Reading an interface one swap at a time: a minibinder on a PadR-family regulator

The surface this binder covers is a mixed one. Aromatic tyrosines and a proline form a largely greasy patch on the target's helices, acidic and basic side chains sit beside it, and a loop and strands carrying several positive charges lie along another edge. The target is a PadR family transcriptional regulator from Parvibaculum sp.; proteins of this family bind DNA and typically repress genes. The binder is a minibinder of 70 residues. Everything here, structures and outcomes alike, is computed by a prediction model, and no assay has measured any of it.

Target sequence: MQVSTLCLGALMLGDSTGYEINKLFEDGLFSHFLDASYGSIYPALTRLTEQGMLTCTAEAQDGRPDKKVYSLTARGKKALREALMSPVSPDKHRSEFIFASIFAAMLPGQRVAELVDAQLANCREDLARIEDALASDIDCSSKRFVLGYGQVVMKASIEYLEKHRQDIEAAASPETAPDGAGIPA

Starting design: GKTKKELVEEFPTRLSNKLHDLAVAAYKGDEEAEEAFNELAENIDTPKPMRAFALMTEDEIEAYIERFFS

Computed backbone of the complex, before any changes:
């Protein structure tokens, strides 16, 4: 999904600065969709504004510089809807943990165990955030659906790692791989 | 001068405004603005300024901000 479509989606949730949109990608609702940065977000916002899909206005703040707030136009809302009517790409699991796990035979057992521990900690943290959100007063079935989907994925990931970590740890080198052992056959 | 609290609270707006202004100028063909935009965007993501500010004095925060916004 293009960064421009994600920016339209962010502004559908509420008027925002580019900084606030970046925070949604960094550790917010959108953090699992794309890697987005200031370098991609602001050119997209500028282009969308020039196309008439956004407006940018100054808002006064107490004792601070006026902030520049983006808002969707009617044309921008239509563009978001049209983009969402197109086929979406299949999900891609982009995981450095999975990549490292492919090459576990090159790694000492302690390092493989550390990788599994870190991944479990990450999954448990994500699950806790999802469960906190689900415990709040959610009045939107779409938001509850998305959170429930994420809950199932995190629970399954934790269960698999807990049940099968010994398998990947047993694939590791006893100490140090003599010459960077190859990919498992 | 401004307090640490004031500097930290206004930083998101100043960053957003600077990135906005540079991106608009770059879109219009200003090559110096494009270079400045790319440099600022890259430096701000490494390290994250708001986390770094917790470890800085008011003078260090002010110097950091002046480096990017003067």
């Amino acid at each position: 999904m293009q960064v421009s479509t994600l920016c339209l989606g962010a502004l559908m949730l509420g008027d925002s600065t580019g900084y606030e949109i970046n925070k949604l990608f960094e550790d917010g609702l959108f953090s699992h969709f794309l890697d987005a940065s200031y370098g991609s977000i602001y050119p997209a916002l500028t282009r969308l504004t020039e196309q008439g899909m956004l407006t940018c206005t100054a808002e006064a703040q107490d004792g601070r510089p006026d902030k520049k707030v983006y808002s969707l136009t009617a044309r921008g809302k239509k563009a978001l809807r049209e983009a969402l009517m197109s086929p979406v790409s299949p999900d891609k699991h982009r995981s450095e943990f999975i990549f490292a796990s492919i090459f576990a035979a090159m790694l000492p057992g302690q390092r493989v165990a550390e990788l599994v521990d870190a991944q479990l900690a990450n999954c448990r943290e994500d699950l806790a955030r999802i469960e906190d959100a689900l415990a709040s007063d959610i009045d939107c079935s779409s938001k509850r659906f998305v959170l429930g989907y994420g809950q199932v994925v995190m629970k399954a990931s934790i269960e698999y790692l807990e049940k099968h970590r010994q398998d990947i740890e047993a694939a590791a080198s006893p100490e140090t791989a003599p010459d960077g052992a190859g990919i498992p056959a | 001068g401004k307090t640490k609290k004031e500097l930290v609270e206004e930083f998101p707006t100043r960053l957003s405004n600077k990135l906005h202004d540079l991106a608009v100028a770059a879109y219009k063909g200003d090559e110096e603005a494009e270079e400045a935009f790319n440099e600022l965007a890259e430096n701000i993501d490494t390290p994250k300024p708001m986390r770094a500010f917790a470890l800085m004095t008011e003078d260090e925060i002010e110097a950091y901000i002046e480096r990017f916004f003067s």

In the starting model, the binder's helix 1 does most of the touching. Its Leu15 and Leu19 lie against the target's Tyr38, its Ser16 and His20 hydrogen-bond to target residues, and its Asp21 pairs with the target's Lys68. From helix 2, Phe37 covers the target's Gly39, Tyr42 and Pro43. Each candidate below changes the working design, meaning the best design so far, and replaces it only if predicted to bind better.

Does Leu55→Glu sacrifice binding strength?

Prediction: Yes, and by a large margin, so the working design stays. Leu55 is in helix 3 and has no steady contact with the target, and the model finds no reliable placement for the Glu55 variant. Perhaps a greasy side chain here supports the binder's own fold, which a charge would disturb.

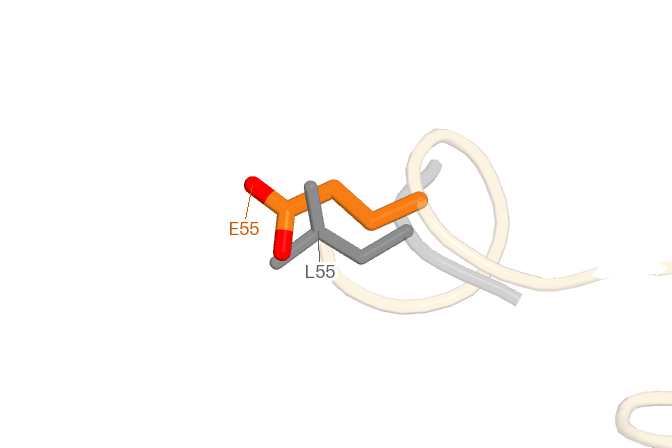
Close-up of Leu55→Glu laid onto the earlier design's pose, old side chain gray and new one orange; no target residue (these would be blue) is close enough to be drawn. Each close-up shows one of several predicted models, with close polar atoms joined by dashes; some don't hold up in repeat predictions, and the text doesn't count them.

Would you be so kind as to tell me whether the Phe37→Ile candidate binds the target more tightly or more loosely than the working design does?

Prediction: More loosely, so the swap is dropped. Phe37, in helix 2, covers the target's Gly39, Tyr42 and Pro43; Ile37 keeps only Gly39. The binder's Lys48 also loses its contact with the target's Glu26. A likely reason is that isoleucine is smaller and lacks the flat aromatic ring.

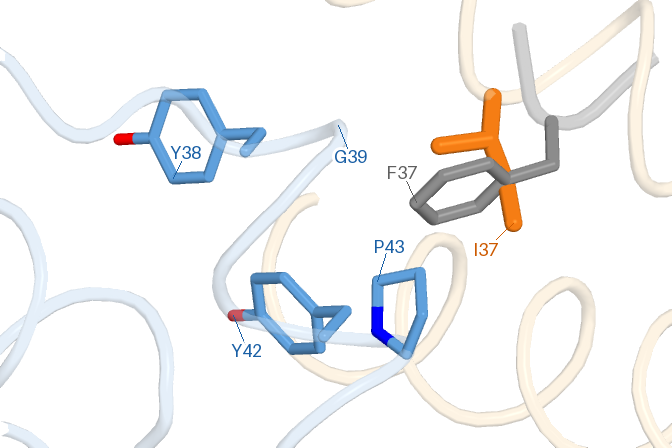
Close-up of Phe37→Ile with the target's Tyr38, Gly39, Tyr42 and Pro43.

Suppose Leu19→Lys/Asp21→Ser were present. Would this binder become a poorer binder of the target?

Prediction: Yes, a much poorer one, and neither swap is kept. In helix 1 of the working design, Leu19 rests on the target's Tyr38 and Tyr42, while Asp21 forms a salt bridge with its Lys68. The variant has no dependable modelled position, so its contacts can't be read. The pair puts a charge on a greasy spot and removes one opposite a lysine; either could plausibly hurt, and the two are not separated.

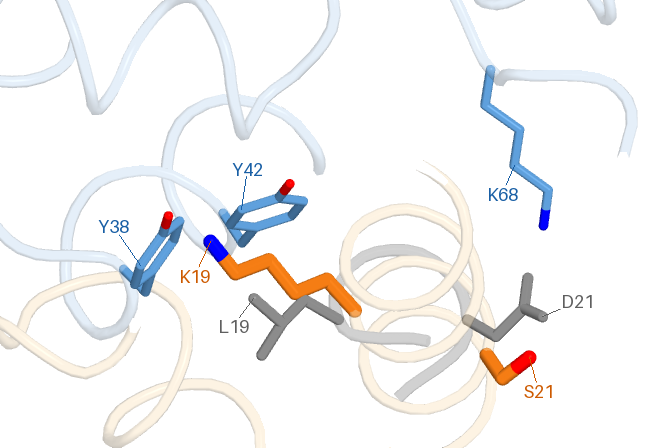
Close-up of Leu19→Lys/Asp21→Ser laid onto the earlier design's pose, with the target's Tyr38, Tyr42 and Lys68.

Does Glu10→Ser/Ala23→Leu sacrifice binding strength?

Prediction: Yes, heavily, and the working design is unchanged. Both positions are in helix 1: Glu10 touches the target's Pro65 and Ala23 its Tyr42. The model can't place this variant with any assurance. The extra bulk of leucine may crowd the tyrosine, but the loss can't be assigned to one swap.

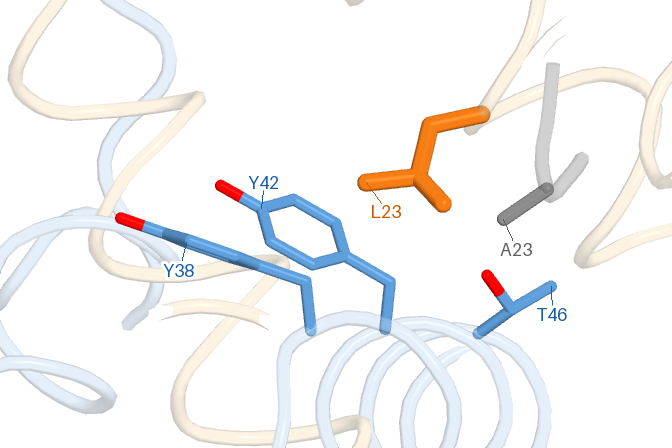
Close-up of Ala23→Leu laid onto the earlier design's pose, with the target's Tyr38, Tyr42 and Thr46.

Would you be so kind as to tell me whether the Glu9→Leu/Ala41→Phe candidate binds more tightly or more loosely than the working design?

Prediction: Far more loosely, so neither swap goes forward. Glu9, in helix 1, only grazes the target's Arg64, and Ala41, in helix 2, sits against its Tyr38. No trustworthy pose emerges for the variant. One swap discards a negative charge near an arginine and the other adds a large ring in a close-fitting place; which matters more is unknown.

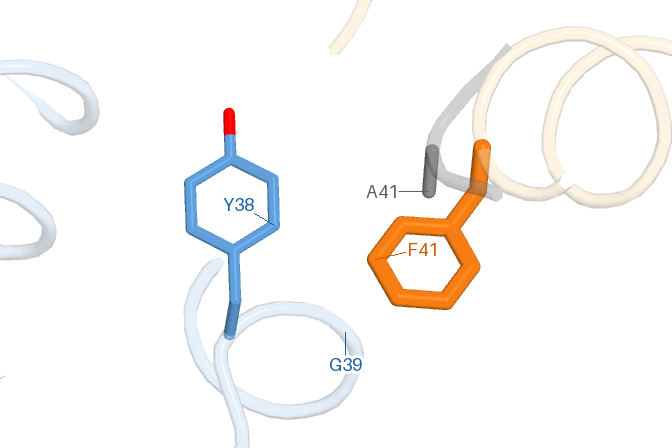
Close-up of Ala41→Phe with the target's Tyr38 and Gly39.

Suppose Ser16→Asp/Glu35→Ala were present. Would this binder become a poorer binder of the target?

Prediction: No, a better one, and both swaps join the working design. Ser16, in helix 1, hydrogen-bonds to the backbone of the target's Gly18 and Tyr19 and to Tyr42. Asp16 keeps all of these and adds packing on Tyr19 and Tyr42. Position 35, in helix 2, has no steady target contact before or after. The added contacts point towards Asp16, whose side chain is slightly larger and charged, though the swaps were not tested apart.

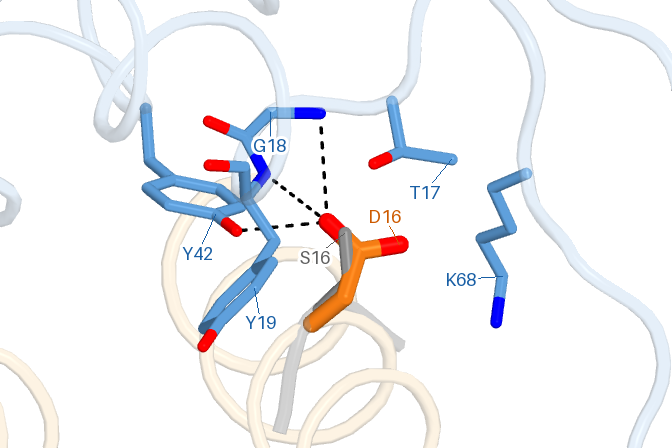
Close-up of Ser16→Asp with the target's Thr17, Gly18, Tyr19, Tyr42 and Lys68.

Does Asp16→Glu sacrifice binding strength?

Prediction: Yes, by a wide margin, so Asp16 stays. The charge is the same, yet the model no longer gives a pose to rely on, and the hydrogen bonds to the target's Gly18, Tyr19 and Tyr42 can't be assumed to survive. The likeliest culprit is length: glutamate is longer than aspartate, and this spot may have no room for it.

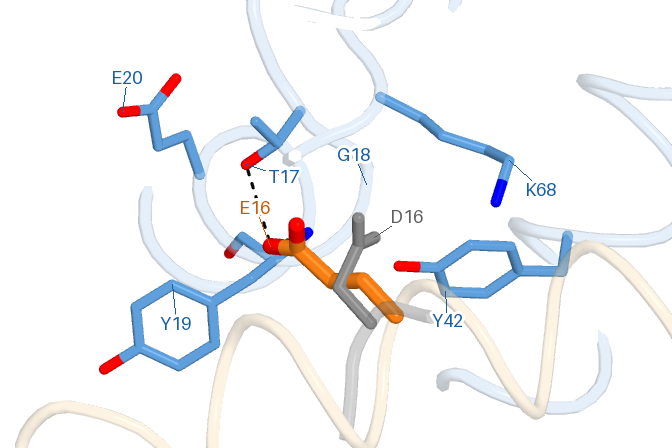
Close-up of Asp16→Glu with the target's Thr17, Gly18, Tyr19, Glu20, Tyr42 and Lys68.

Would you be so kind as to tell me whether the Glu9→Arg/Pro12→Asp candidate binds more tightly or more loosely than the working design?

Prediction: More loosely, and both swaps are left behind. In the current working design, Glu9 forms a salt bridge with the target's Arg64. Arg9 gains a hydrogen bond to the target's Gln61 but sits near Arg64 with the same charge. Asp12 still packs on Tyr19, as Pro12 did, and adds a hydrogen bond to it; the binder's Asp45 gains one to the backbone of Gly39. Repulsion at Arg64 may outweigh these gains, though the two swaps came together.

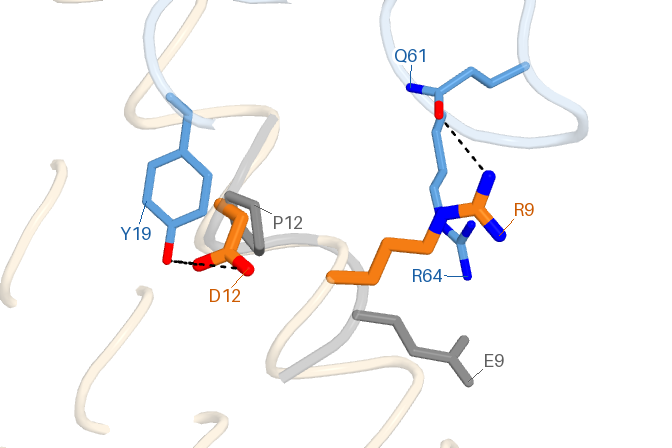
Close-up of Glu9→Arg/Pro12→Asp with the target's Tyr19, Gln61 and Arg64.

Suppose Glu9→Pro/Ala23→Gln were present. Would this binder become a poorer binder of the target?

Prediction: Yes, a far poorer one, and the working design holds. Pro9 loses the salt bridge with the target's Arg64. Gln23 reaches further than Ala23, touching Pro43 and Thr46 as well as Tyr42, while the binder's His20 loses its contact with Tyr42. Asp45 again gains a hydrogen bond to Gly39's backbone. Proline fits poorly inside a helix, which may add to the lost charge, but the blame remains shared.

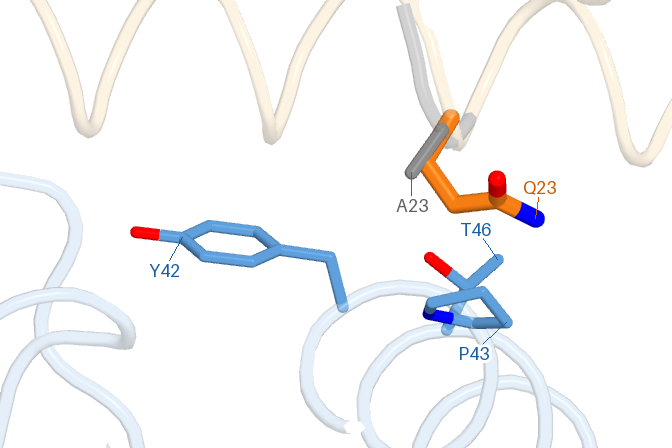
Close-up of Ala23→Gln with the target's Tyr42, Pro43 and Thr46.

Does Phe37→Glu sacrifice binding strength?

Prediction: Yes, a great deal of it, so Phe37 remains. Of the phenylalanine's three partners on the target, Gly39, Tyr42 and Pro43, Glu37 keeps only Pro43. The binder's His20 also loses touch with Tyr42. A charged side chain is probably a poor substitute for an aromatic one on this greasy patch.

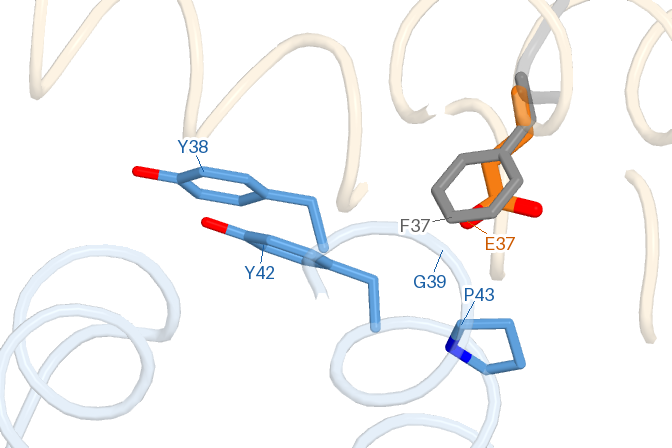
Close-up of Phe37→Glu with the target's Tyr38, Gly39, Tyr42 and Pro43.

Would you be so kind as to tell me whether the Asp21→Trp candidate binds more tightly or more loosely than the working design?

Prediction: More loosely, so Asp21 is retained. The aspartate pairs with the target's Lys68 through opposite charges; Trp21 still lies against that lysine but can't form a salt bridge. Here, contact without the negative charge seems to be worth less.

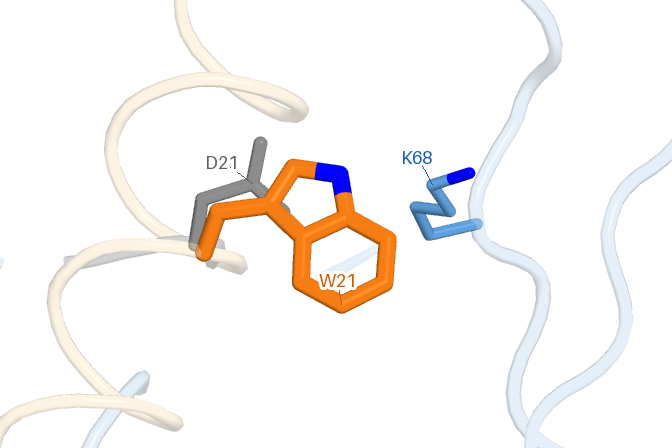
Close-up of Asp21→Trp with the target's Lys68.

Suppose Thr13→Val were present. Would this binder become a poorer binder of the target?

Prediction: No, a better one, and Val13 enters the working design. Thr13, in helix 1, hydrogen-bonds to the target's Gln61 and packs on Pro65; Val13 keeps only the packing. Elsewhere, the binder's Arg51 gains a salt bridge with the target's Asp27. Valine's greasier surface may suit the proline, but the local contacts alone don't account for the gain.

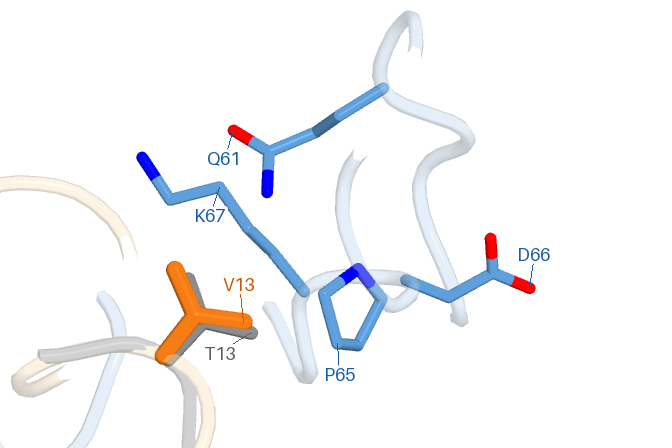
Close-up of Thr13→Val with the target's Gln61, Pro65, Asp66 and Lys67.

Does His20→Phe sacrifice binding strength?

Prediction: Yes, so His20 is kept. In helix 1, the histidine packs on the target's Tyr42 and Lys68 and hydrogen-bonds to Tyr70. Phe20 touches Cys56, Lys68 and Tyr70 but loses Tyr42 and the hydrogen bond, which its side chain cannot make. The binder's Asp21 also loses its salt bridge with Lys68, and new contacts from Glu9, Glu10 and Pro47 don't make up the difference.

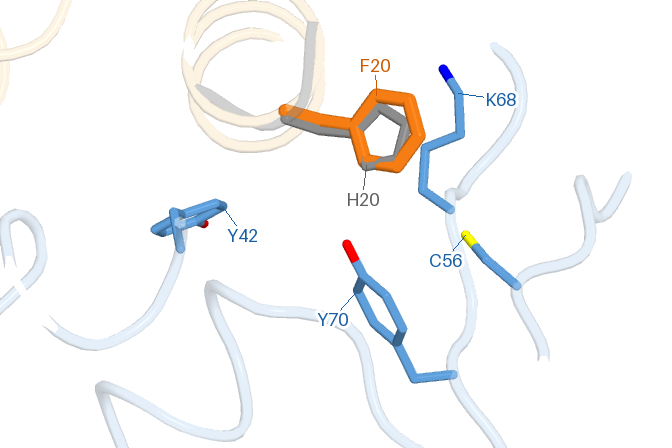
Close-up of His20→Phe with the target's Tyr42, Cys56, Lys68 and Tyr70.

Would you be so kind as to tell me whether the Val13→Thr/Arg51→Glu candidate binds more tightly or more loosely than the working design?

Prediction: More tightly, and both swaps are carried forward. Thr13 regains the hydrogen bond to the target's Gln61 and packs on Pro65 and Lys67. Arg51, in helix 3, gives up a salt bridge with the target's Asp27 and a hydrogen bond to Glu26's backbone, and Glu51 has no steady contact. The binder's Leu15 gains Tyr38, while its Asp45 now sits near the like-charged Glu26. The restored threonine contacts may help, but the contacts don't show what Glu51 contributes.

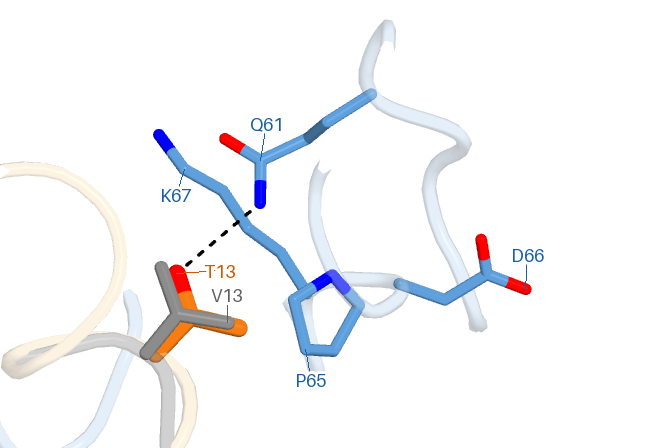
Close-up of Val13→Thr with the target's Gln61, Pro65, Asp66 and Lys67.

Suppose Arg14→Glu were present. Would this binder become a poorer binder of the target?

Prediction: Yes, a much poorer one, so Arg14 stays. Both the arginine and the glutamate, in helix 1, make only slight contact with the target's Pro65. The contacts therefore don't explain so large a loss.

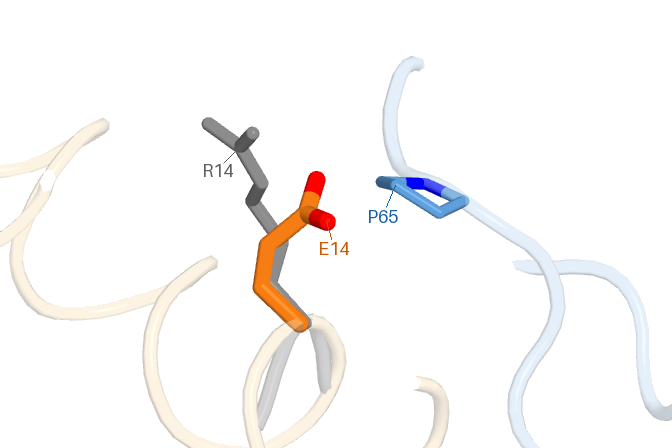
Close-up of Arg14→Glu with the target's Pro65.

Does Asp16→Arg/Asp21→Glu sacrifice binding strength?

Prediction: Yes, severely, and neither swap is adopted. Asp16 holds the backbone of the target's Gly18 and Tyr19 as well as Tyr42, while Asp21 is now only marginally in touch with Lys68. The variant's placement is too uncertain to read. Arg16 is both longer and oppositely charged, a plausible cause, but Glu21 changed at the same time.

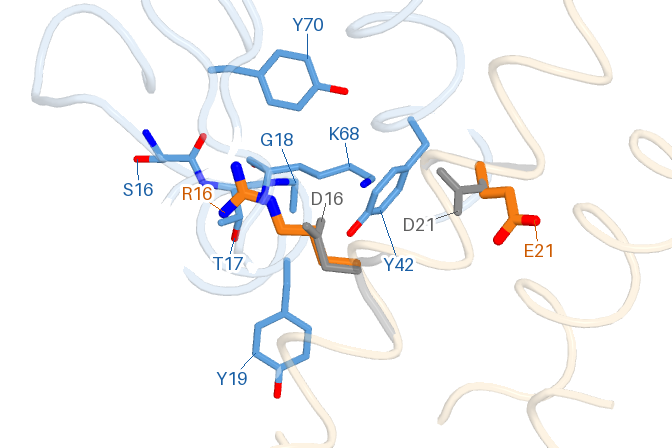
Close-up of Asp16→Arg/Asp21→Glu laid onto the earlier design's pose, with the target's Gly18, Tyr19, Tyr42, Lys68 and nearby residues.

Would you be so kind as to tell me whether the His20→Tyr/Asp45→Ile candidate binds more tightly or more loosely than the working design?

Prediction: Far more loosely, so both swaps are set aside. Tyr20 packs on the target's Cys56, Lys68 and Tyr70 but loses Tyr42 and the hydrogen bond to Tyr70. Ile45, in a loop, removes a charge that sat near the like-charged Glu26, yet finds no steady contact of its own. The larger ring at position 20 may fit less well, though the pair can't be untangled.

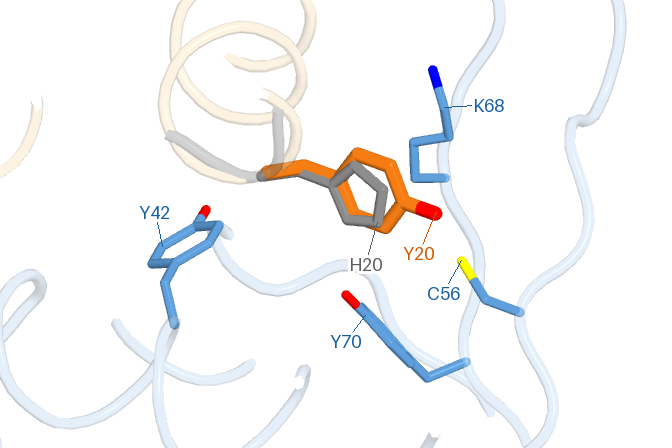
Close-up of His20→Tyr with the target's Tyr42, Cys56, Lys68 and Tyr70.

Suppose His20→Trp/Asp21→Tyr were present. Would this binder become a poorer binder of the target?

Prediction: Yes, a far poorer one, and the working design stands. His20's packing on the target's Tyr42 and Lys68 and its hydrogen bond to Tyr70 are put at risk, as is Asp21's light touch on Lys68. No firm pose is available for the variant. Two bulky rings replacing smaller side chains may simply be too much here, but neither was tried alone.

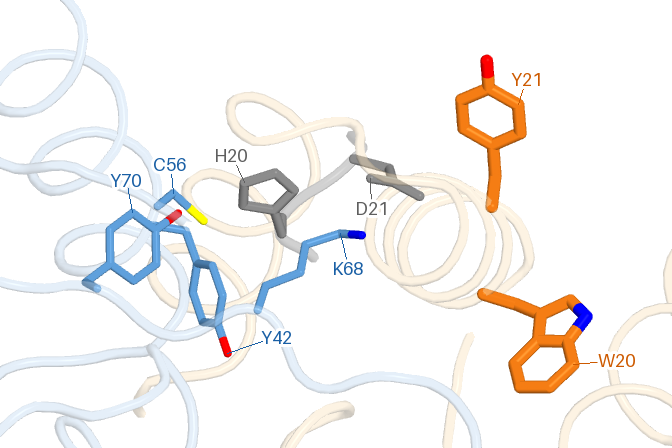
Close-up of His20→Trp/Asp21→Tyr laid onto the earlier design's pose, with the target's Tyr42, Cys56, Lys68 and Tyr70.

The best design overall is the one that came out of Val13→Thr/Arg51→Glu. It differs from the start by Ser16→Asp, Glu35→Ala and Arg51→Glu, with Thr13 back in its original place, and it is predicted to bind far better than the starting design.

Final design: GKTKKELVEEFPTRLDNKLHDLAVAAYKGDEEAEAAFNELAENIDTPKPMEAFALMTEDEIEAYIERFFS

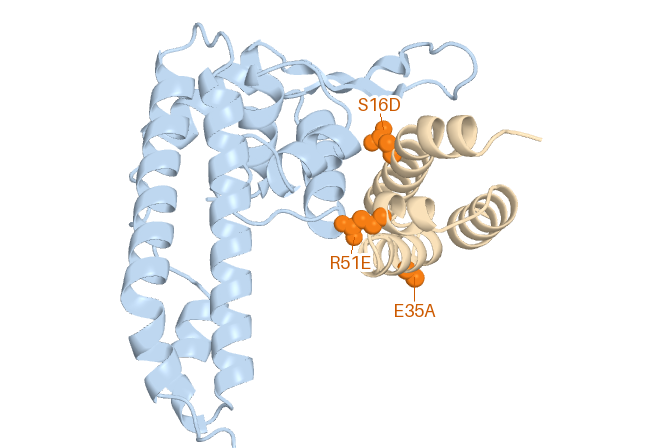
The whole final complex, target pale blue and binder pale orange, with the side chains that differ from the start shown as orange spheres.

What does this target want from a binder? The predictions favor a helix 1 that combines greasy, polar and acidic side chains, each in its place. Position 16 favors aspartate, which reaches the backbone of the target's Gly18 and Tyr19 and also Tyr42; glutamate alone is predicted to cost a great deal, and arginine fails in a paired test. Position 20 favors histidine, which combines packing with a hydrogen bond to Tyr70. Phenylalanine is predicted to be worse, and tyrosine and tryptophan fare badly alongside other swaps.

On helix 2, position 37 favors a broad aromatic side chain over the target's Gly39, Tyr42 and Pro43. Isoleucine is predicted to be worse and glutamate much worse. Leu19 and Leu15 also cover the tyrosine patch; a lysine at 19 did badly, but only together with a second swap.

Near the target's basic residues, negative charge looks useful. Glu9 faces Arg64, and every replacement tried there lost ground, always in company. Asp21 faces Lys68, and tryptophan alone is predicted to weaken binding. Position 13 is more forgiving: valine improved one design, and threonine returned in a later improvement alongside Arg51→Glu, so the two are not ranked.

The predictions advise against larger side chains at Ala23 and Ala41 beside the tyrosines, though each was tested only in pairs. They also advise against introducing a negative charge at Leu55 or Arg14, positions with little or no target contact that still matter greatly in the model. An interface map alone would miss both.